# Side-chain substitutions in a minibinder against XisI

The target was the XisI protein of Cyanobacteriota: MDNTLRYADILTQVLRKESSLQPRLQKLKISPVCDKESGQFLIIMTGWEKENWTNTILFHARLLDGKIVIEDDNFEEGLIPVLIQAGIPPEDIINGLILESD

The starting minibinder had 93 residues: NKLSEKLVNMSDEELREYIRKELYKGDYSEKEIIKRALKILEIILEFFKDESEEQILVDFQLVYVRAKKSPEAGIDKIIKIRDFYKKEYEKNQ

This is the structural model for those sequences.
């Protein structure tokens, strides 16, 4: 059974929840980017800090062949436990952040 | 007077030096440096007790993501957050 649609829905729900609160530091915005067609799921933070435009990826995952590949996770506790709690089996999550060269 | 009040009332340069001293006084791992930075933010935010727990977590996220890049970036963010809340606090006096 292909779980791609279910995983895309879970990713969307989790990312919207984890990005729902906005920093009170004005001119910064945290936004989810959930695109089921490309399988790209991000949380980005953008805005002005003093005179510098900044953009930061807070979370990035790709939905690929029924697996979730974590490309970037800048949440303190990480979002993998949240995804597991939301119903994604750990064996379907590939954490590229753990792959060490040595 | 508490440490939180002292940190809130420091100049930007005094606060930067205080934080640097706390983060660099030992040979700490990256994880320990981040933990210490977040603890300092926690102490500062105790002075501004009216903030919701959820909003405090957003502030922690901001410091975390910057401190992961470098301790100095984390320090800069702590100072900016303190300055923001101090300005908001003074408007409500």

The site on the target comprised a loop running from L21 to Q26, a strand surface bearing M45, E49, T56 and L58, and a second loop containing N74, F75 and E76. The binder faced it mainly with helices 4 and 5. All structures and binding effects described here, however plausible, were computed rather than measured.

Each step made one substitution in the parent sequence, meaning the best design so far, and was judged against it.

## 1. I81K

Binder I81, on helix 5, rested against target L25. With lysine in its place, computed binding went down sharply. No reliable pose emerged, possibly because a charged group was poorly tolerated beside the leucine.

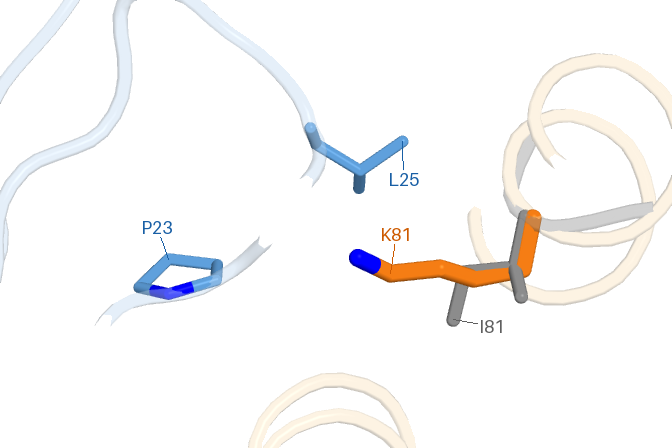
I81K laid onto the parent's pose near P23 and L25, with the old side chain gray, the new one orange and target residues blue. In every panel, a dashed line is a polar contact in that particular model; the text counts only contacts that most of the models share.

## 2. E88D

E88, farther along helix 5, only grazed target R24. Shortening it to aspartate left computed binding essentially unchanged. D88 had no persistent partner, and there had apparently been little to lose.

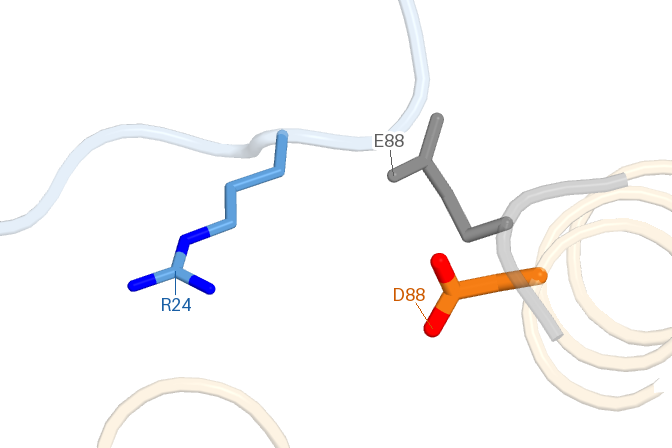
E88D beside target R24.

## 3. D59M

Methionine replaced D59, a helix 4 residue without a regular target contact. The modelled interface improved, and D59M entered the parent sequence. M59 lay against target P23 and L25, while binder Q55 gained a hydrogen bond to the R24 backbone and binder L62 reached target L28. A longer, uncharged side chain probably suited this loop better than a short carboxylate.

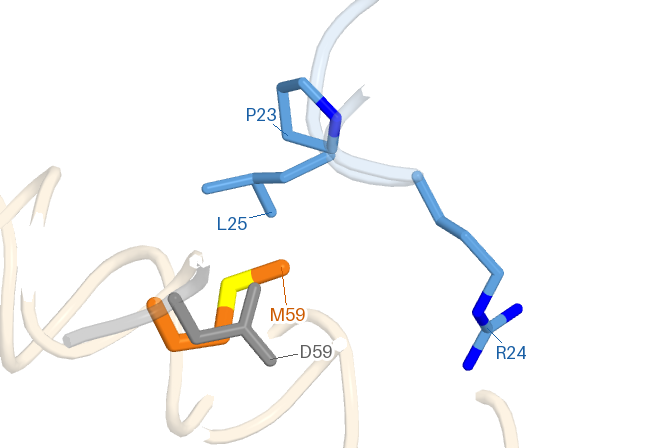
D59M with target P23, R24 and L25.

## 4. Q55I

On helix 4, Q55 hydrogen-bonded to the backbone of target Q22 and R24 and leaned on R24. Isoleucine made the modelled interface deteriorate severely. The variant could not be placed with confidence, plausibly because a hydrocarbon side chain cannot supply those bonds.

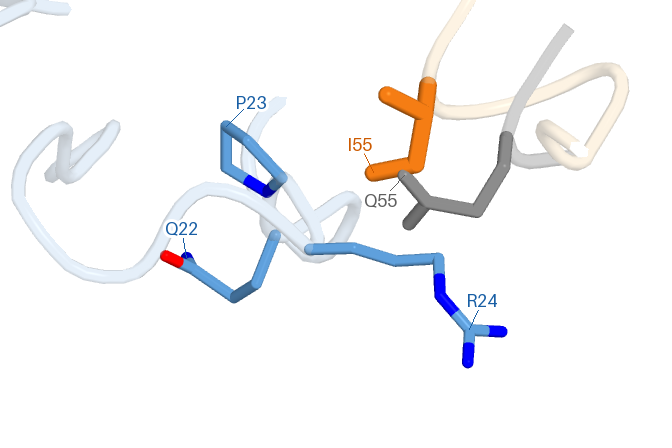
Q55I with target Q22, P23 and R24.

## 5. K80D

This substitution reversed the charge of K80 on helix 5, which merely brushed target L25, Q26 and E49. Computed binding went up greatly, and K80D was carried forward. D80 formed a salt bridge with target K50 and both packed against and hydrogen-bonded to Q26. Turning repulsion from K50 into attraction was a likely reason.

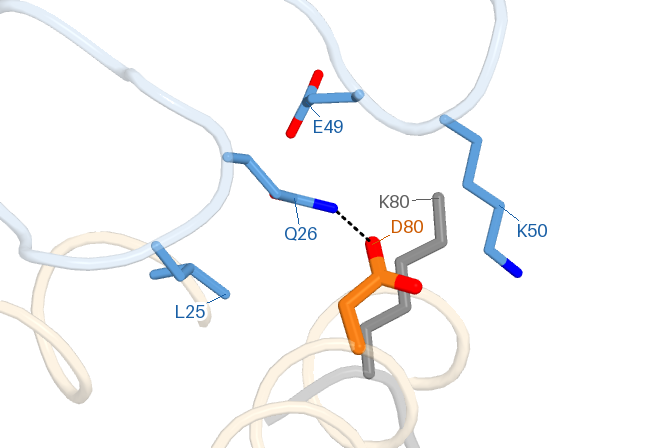
K80D among target L25, Q26, E49 and K50.

## 6. K77T

K77, also on helix 5, made a salt bridge with target E49 and a hydrogen bond to Q26. When it became threonine, computed binding fell steeply. T77 held no lasting contact, binder R66 lost its bond to target T56, and binder D80 stopped packing against Q26. Lysine's reach and charge seemed to support a wider polar network.

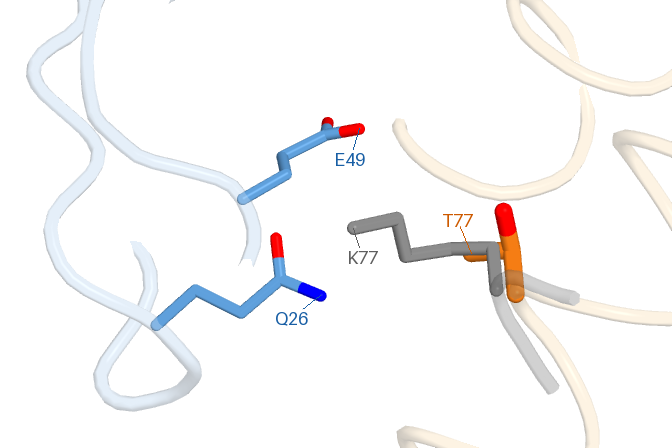
K77T with target Q26 and E49.

## 7. K68R

K68 on helix 4 donated hydrogen bonds to target N74 and the backbone of D73. Arginine made no appreciable difference to computed binding, so lysine stayed. R68 kept only the N74 bond, while binder I81 regained contact with target L25. Either long cation appeared adequate.

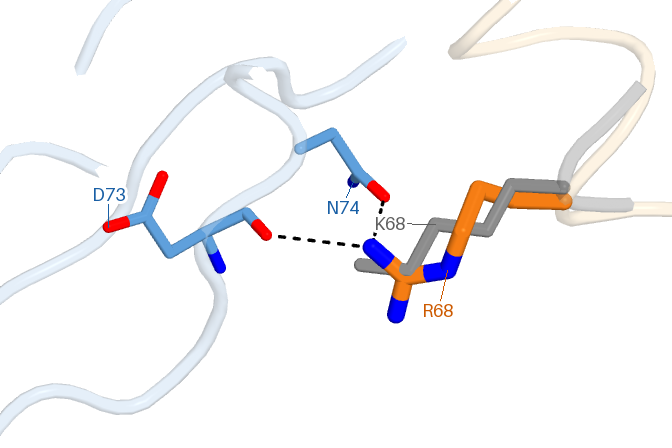
K68R beside target D73 and N74.

## 8. R66N

From helix 4, R66 formed a salt bridge with target E49 and a hydrogen bond to T56. The modelled interface deteriorated markedly with asparagine. N66 scarcely reached E49, and binder D80 lost its packing against target Q26. Binder K69 took over bonding to T56, suggesting that the missing salt bridge was the main cost.

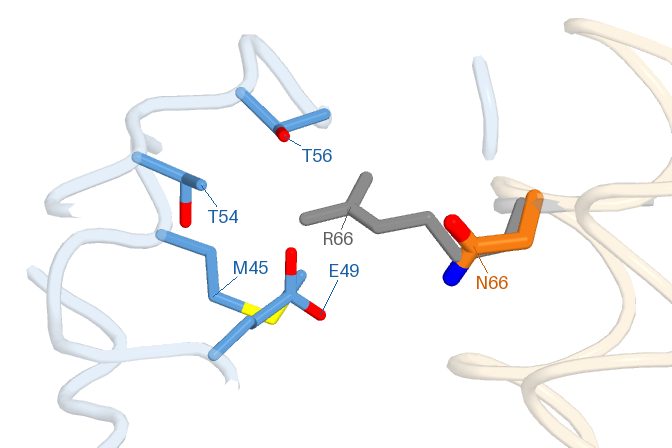
R66N with target M45, E49, T54 and T56.

## 9. Q55F

Here phenylalanine replaced Q55, whose amide bonded to the backbone of target Q22 and R24. Computed binding dropped far below that of the parent sequence, and no dependable pose was found. Like isoleucine, the aromatic ring presumably could not make up for the lost hydrogen bonds.

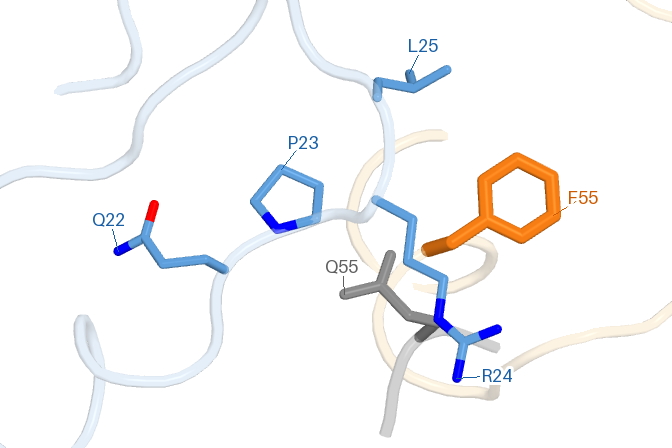
Q55F along target Q22, P23, R24 and L25.

## 10. Q61V

Q61 on helix 4 hydrogen-bonded to the backbone of target N74 and lay against F75. Valine brought a large fall in computed binding. The pose became uncertain, perhaps because valine has neither the amide nor the length to engage this loop.

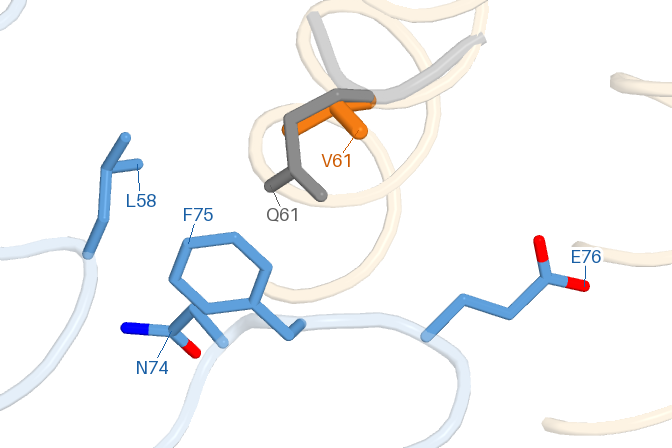
Q61V laid onto the parent's pose, with target L58, N74, F75 and E76.

## 11. F84A

The ring of F84 on helix 5 packed against target R24 and L25. On trimming it to alanine, computed binding went up, and F84A joined the parent sequence. A84 still touched L25. Binder M59 shifted from L25 to target Q26, which binder L62 also reached, and binder K77 packed against target E49, although D80 lost its Q26 contacts. Removing bulk may have let the target loop settle differently against both helices.

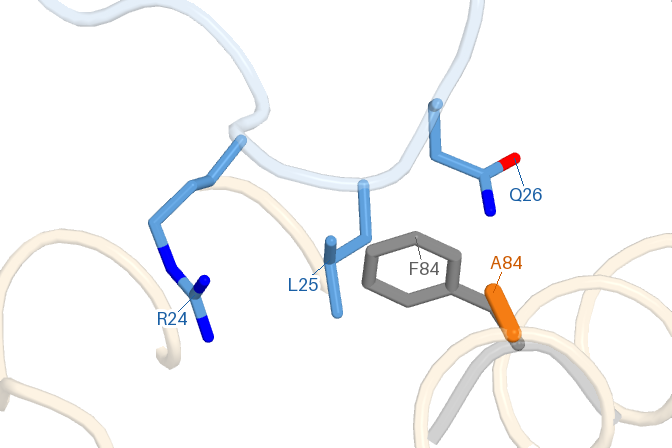
F84A with target R24, L25 and Q26.

## 12. V58M

V58 on helix 4 sat against target L21 and P23. Computed binding held level with methionine, which was not retained. M58 additionally reached target I30, and binder Q61 gained a bond to the E76 backbone, but binder K68 lost its bond to the D73 backbone. These changes may have cancelled out.

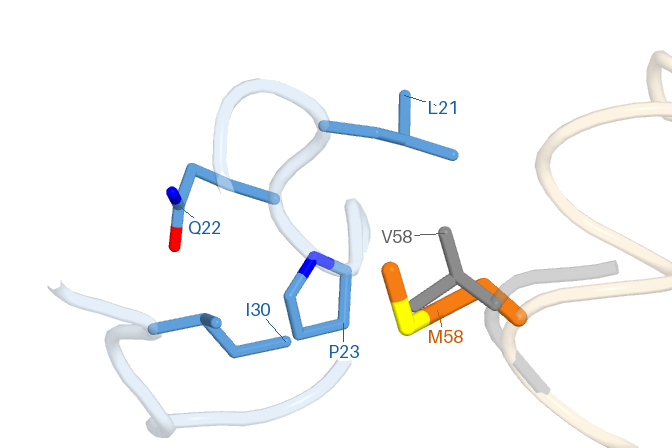
V58M with target L21, Q22, P23 and I30.

## 13. Y64N

Y64 on helix 4 lay across target N74, F75 and E76. The modelled interface deteriorated when asparagine took its place. N64 touched E76 and bonded to the N74 backbone, but binder Q61 and K68 both lost their bonds to N74. One new hydrogen bond apparently did not repay those losses and the reduced packing.

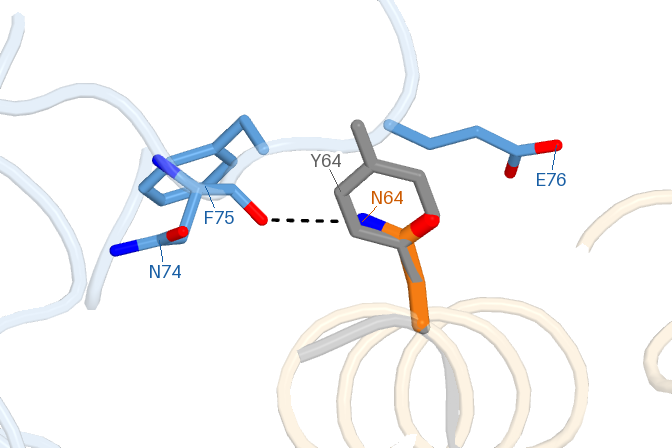
Y64N against target N74, F75 and E76.

## 14. E88S

In the current parent sequence, E88 formed a salt bridge with target R24 and packed against L25. Serine left computed binding about where it was and was not adopted. S88 only skimmed L25, implying that the salt bridge contributed little, as is common for ion pairs exposed to water.

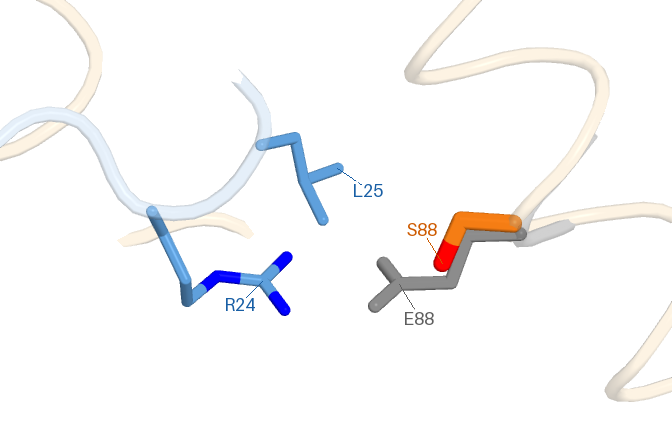
E88S beside target R24 and L25.

## 15. Q61I

Isoleucine replaced Q61, which still bonded to the target N74 backbone and touched F75. The modelled interface deteriorated badly, leaving no trustworthy pose. Isoleucine and valine both lack an amide and branch close to the backbone, and either feature could have been responsible.

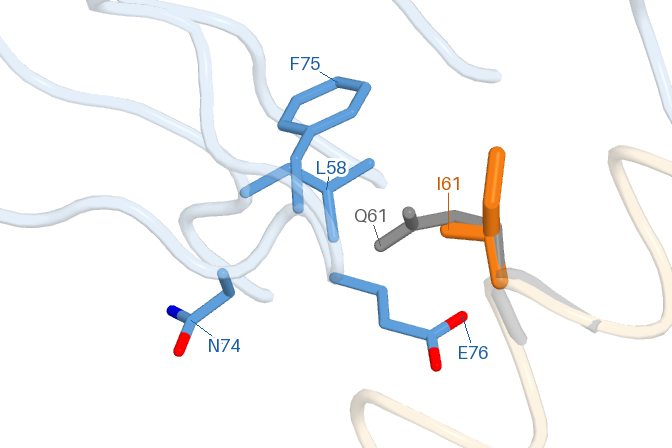
Q61I laid onto the parent's pose, with target L58, N74, F75 and E76.

## 16. M59Q

M59 now rested on target P23 and Q26. With glutamine, computed binding was much the same, and methionine remained. Q59 hydrogen-bonded to Q26, while binder K77 lost its own Q26 bond and its packing against target E49. The earlier gain over aspartate therefore probably reflected length or loss of charge more than hydrophobicity.

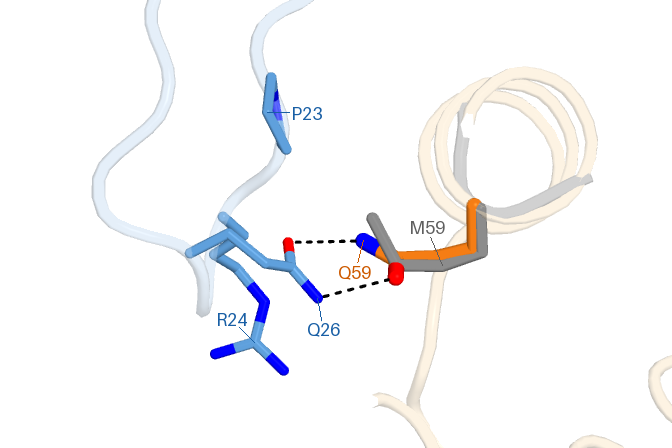
M59Q with target P23, R24 and Q26.

## 17. E88D

Aspartate was tried again at E88, this time with the glutamate paired to target R24 and touching L25. Computed binding showed no clear change, and the parent sequence stood. D88 preserved both contacts, so the shorter acid seemed sufficient.

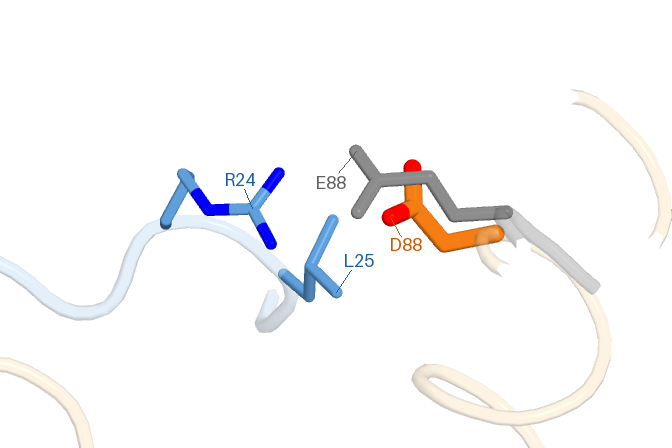
E88D beside target R24 and L25.

## The resulting design

The best design combined D59M, K80D and F84A: NKLSEKLVNMSDEELREYIRKELYKGDYSEKEIIKRALKILEIILEFFKDESEEQILVMFQLVYVRAKKSPEAGIDKIIDIRDAYKKEYEKNQ

Its interface was predicted with confidence, and its computed binding was far above that of the start.

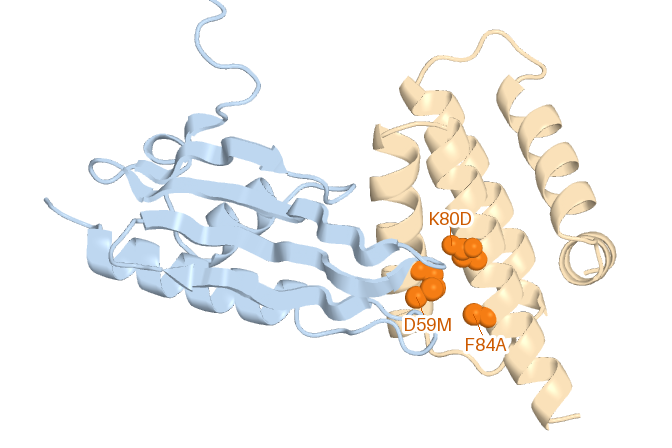
The final complex, with the target pale blue, the binder pale orange and the D59M, K80D and F84A side chains as orange spheres.

## What XisI wants from a binder

The predictions favored glutamines at binder positions 55 and 61, each hydrogen-bonding to the backbone of a target loop, and long cations at 66 and 77 facing target E49. They also favored tyrosine over asparagine at 64, across target N74 to E76. Binder V58, L62 and V65 supplied nonpolar packing between these anchors, although the last two were never varied.

Around this core, the models preferred a long, neutral side chain at 59 and a small one at 84. Aspartate was much better than lysine at 80, though it kept no steady target contact in the final model, so contacts alone did not explain its value there. Positions 58, 68 and 88 tolerated the alternatives tried.

The changes to avoid, on these predictions, were hydrophobic replacements for either glutamine, short neutral residues at 64, 66 or 77, and lysine in place of the nonpolar I81.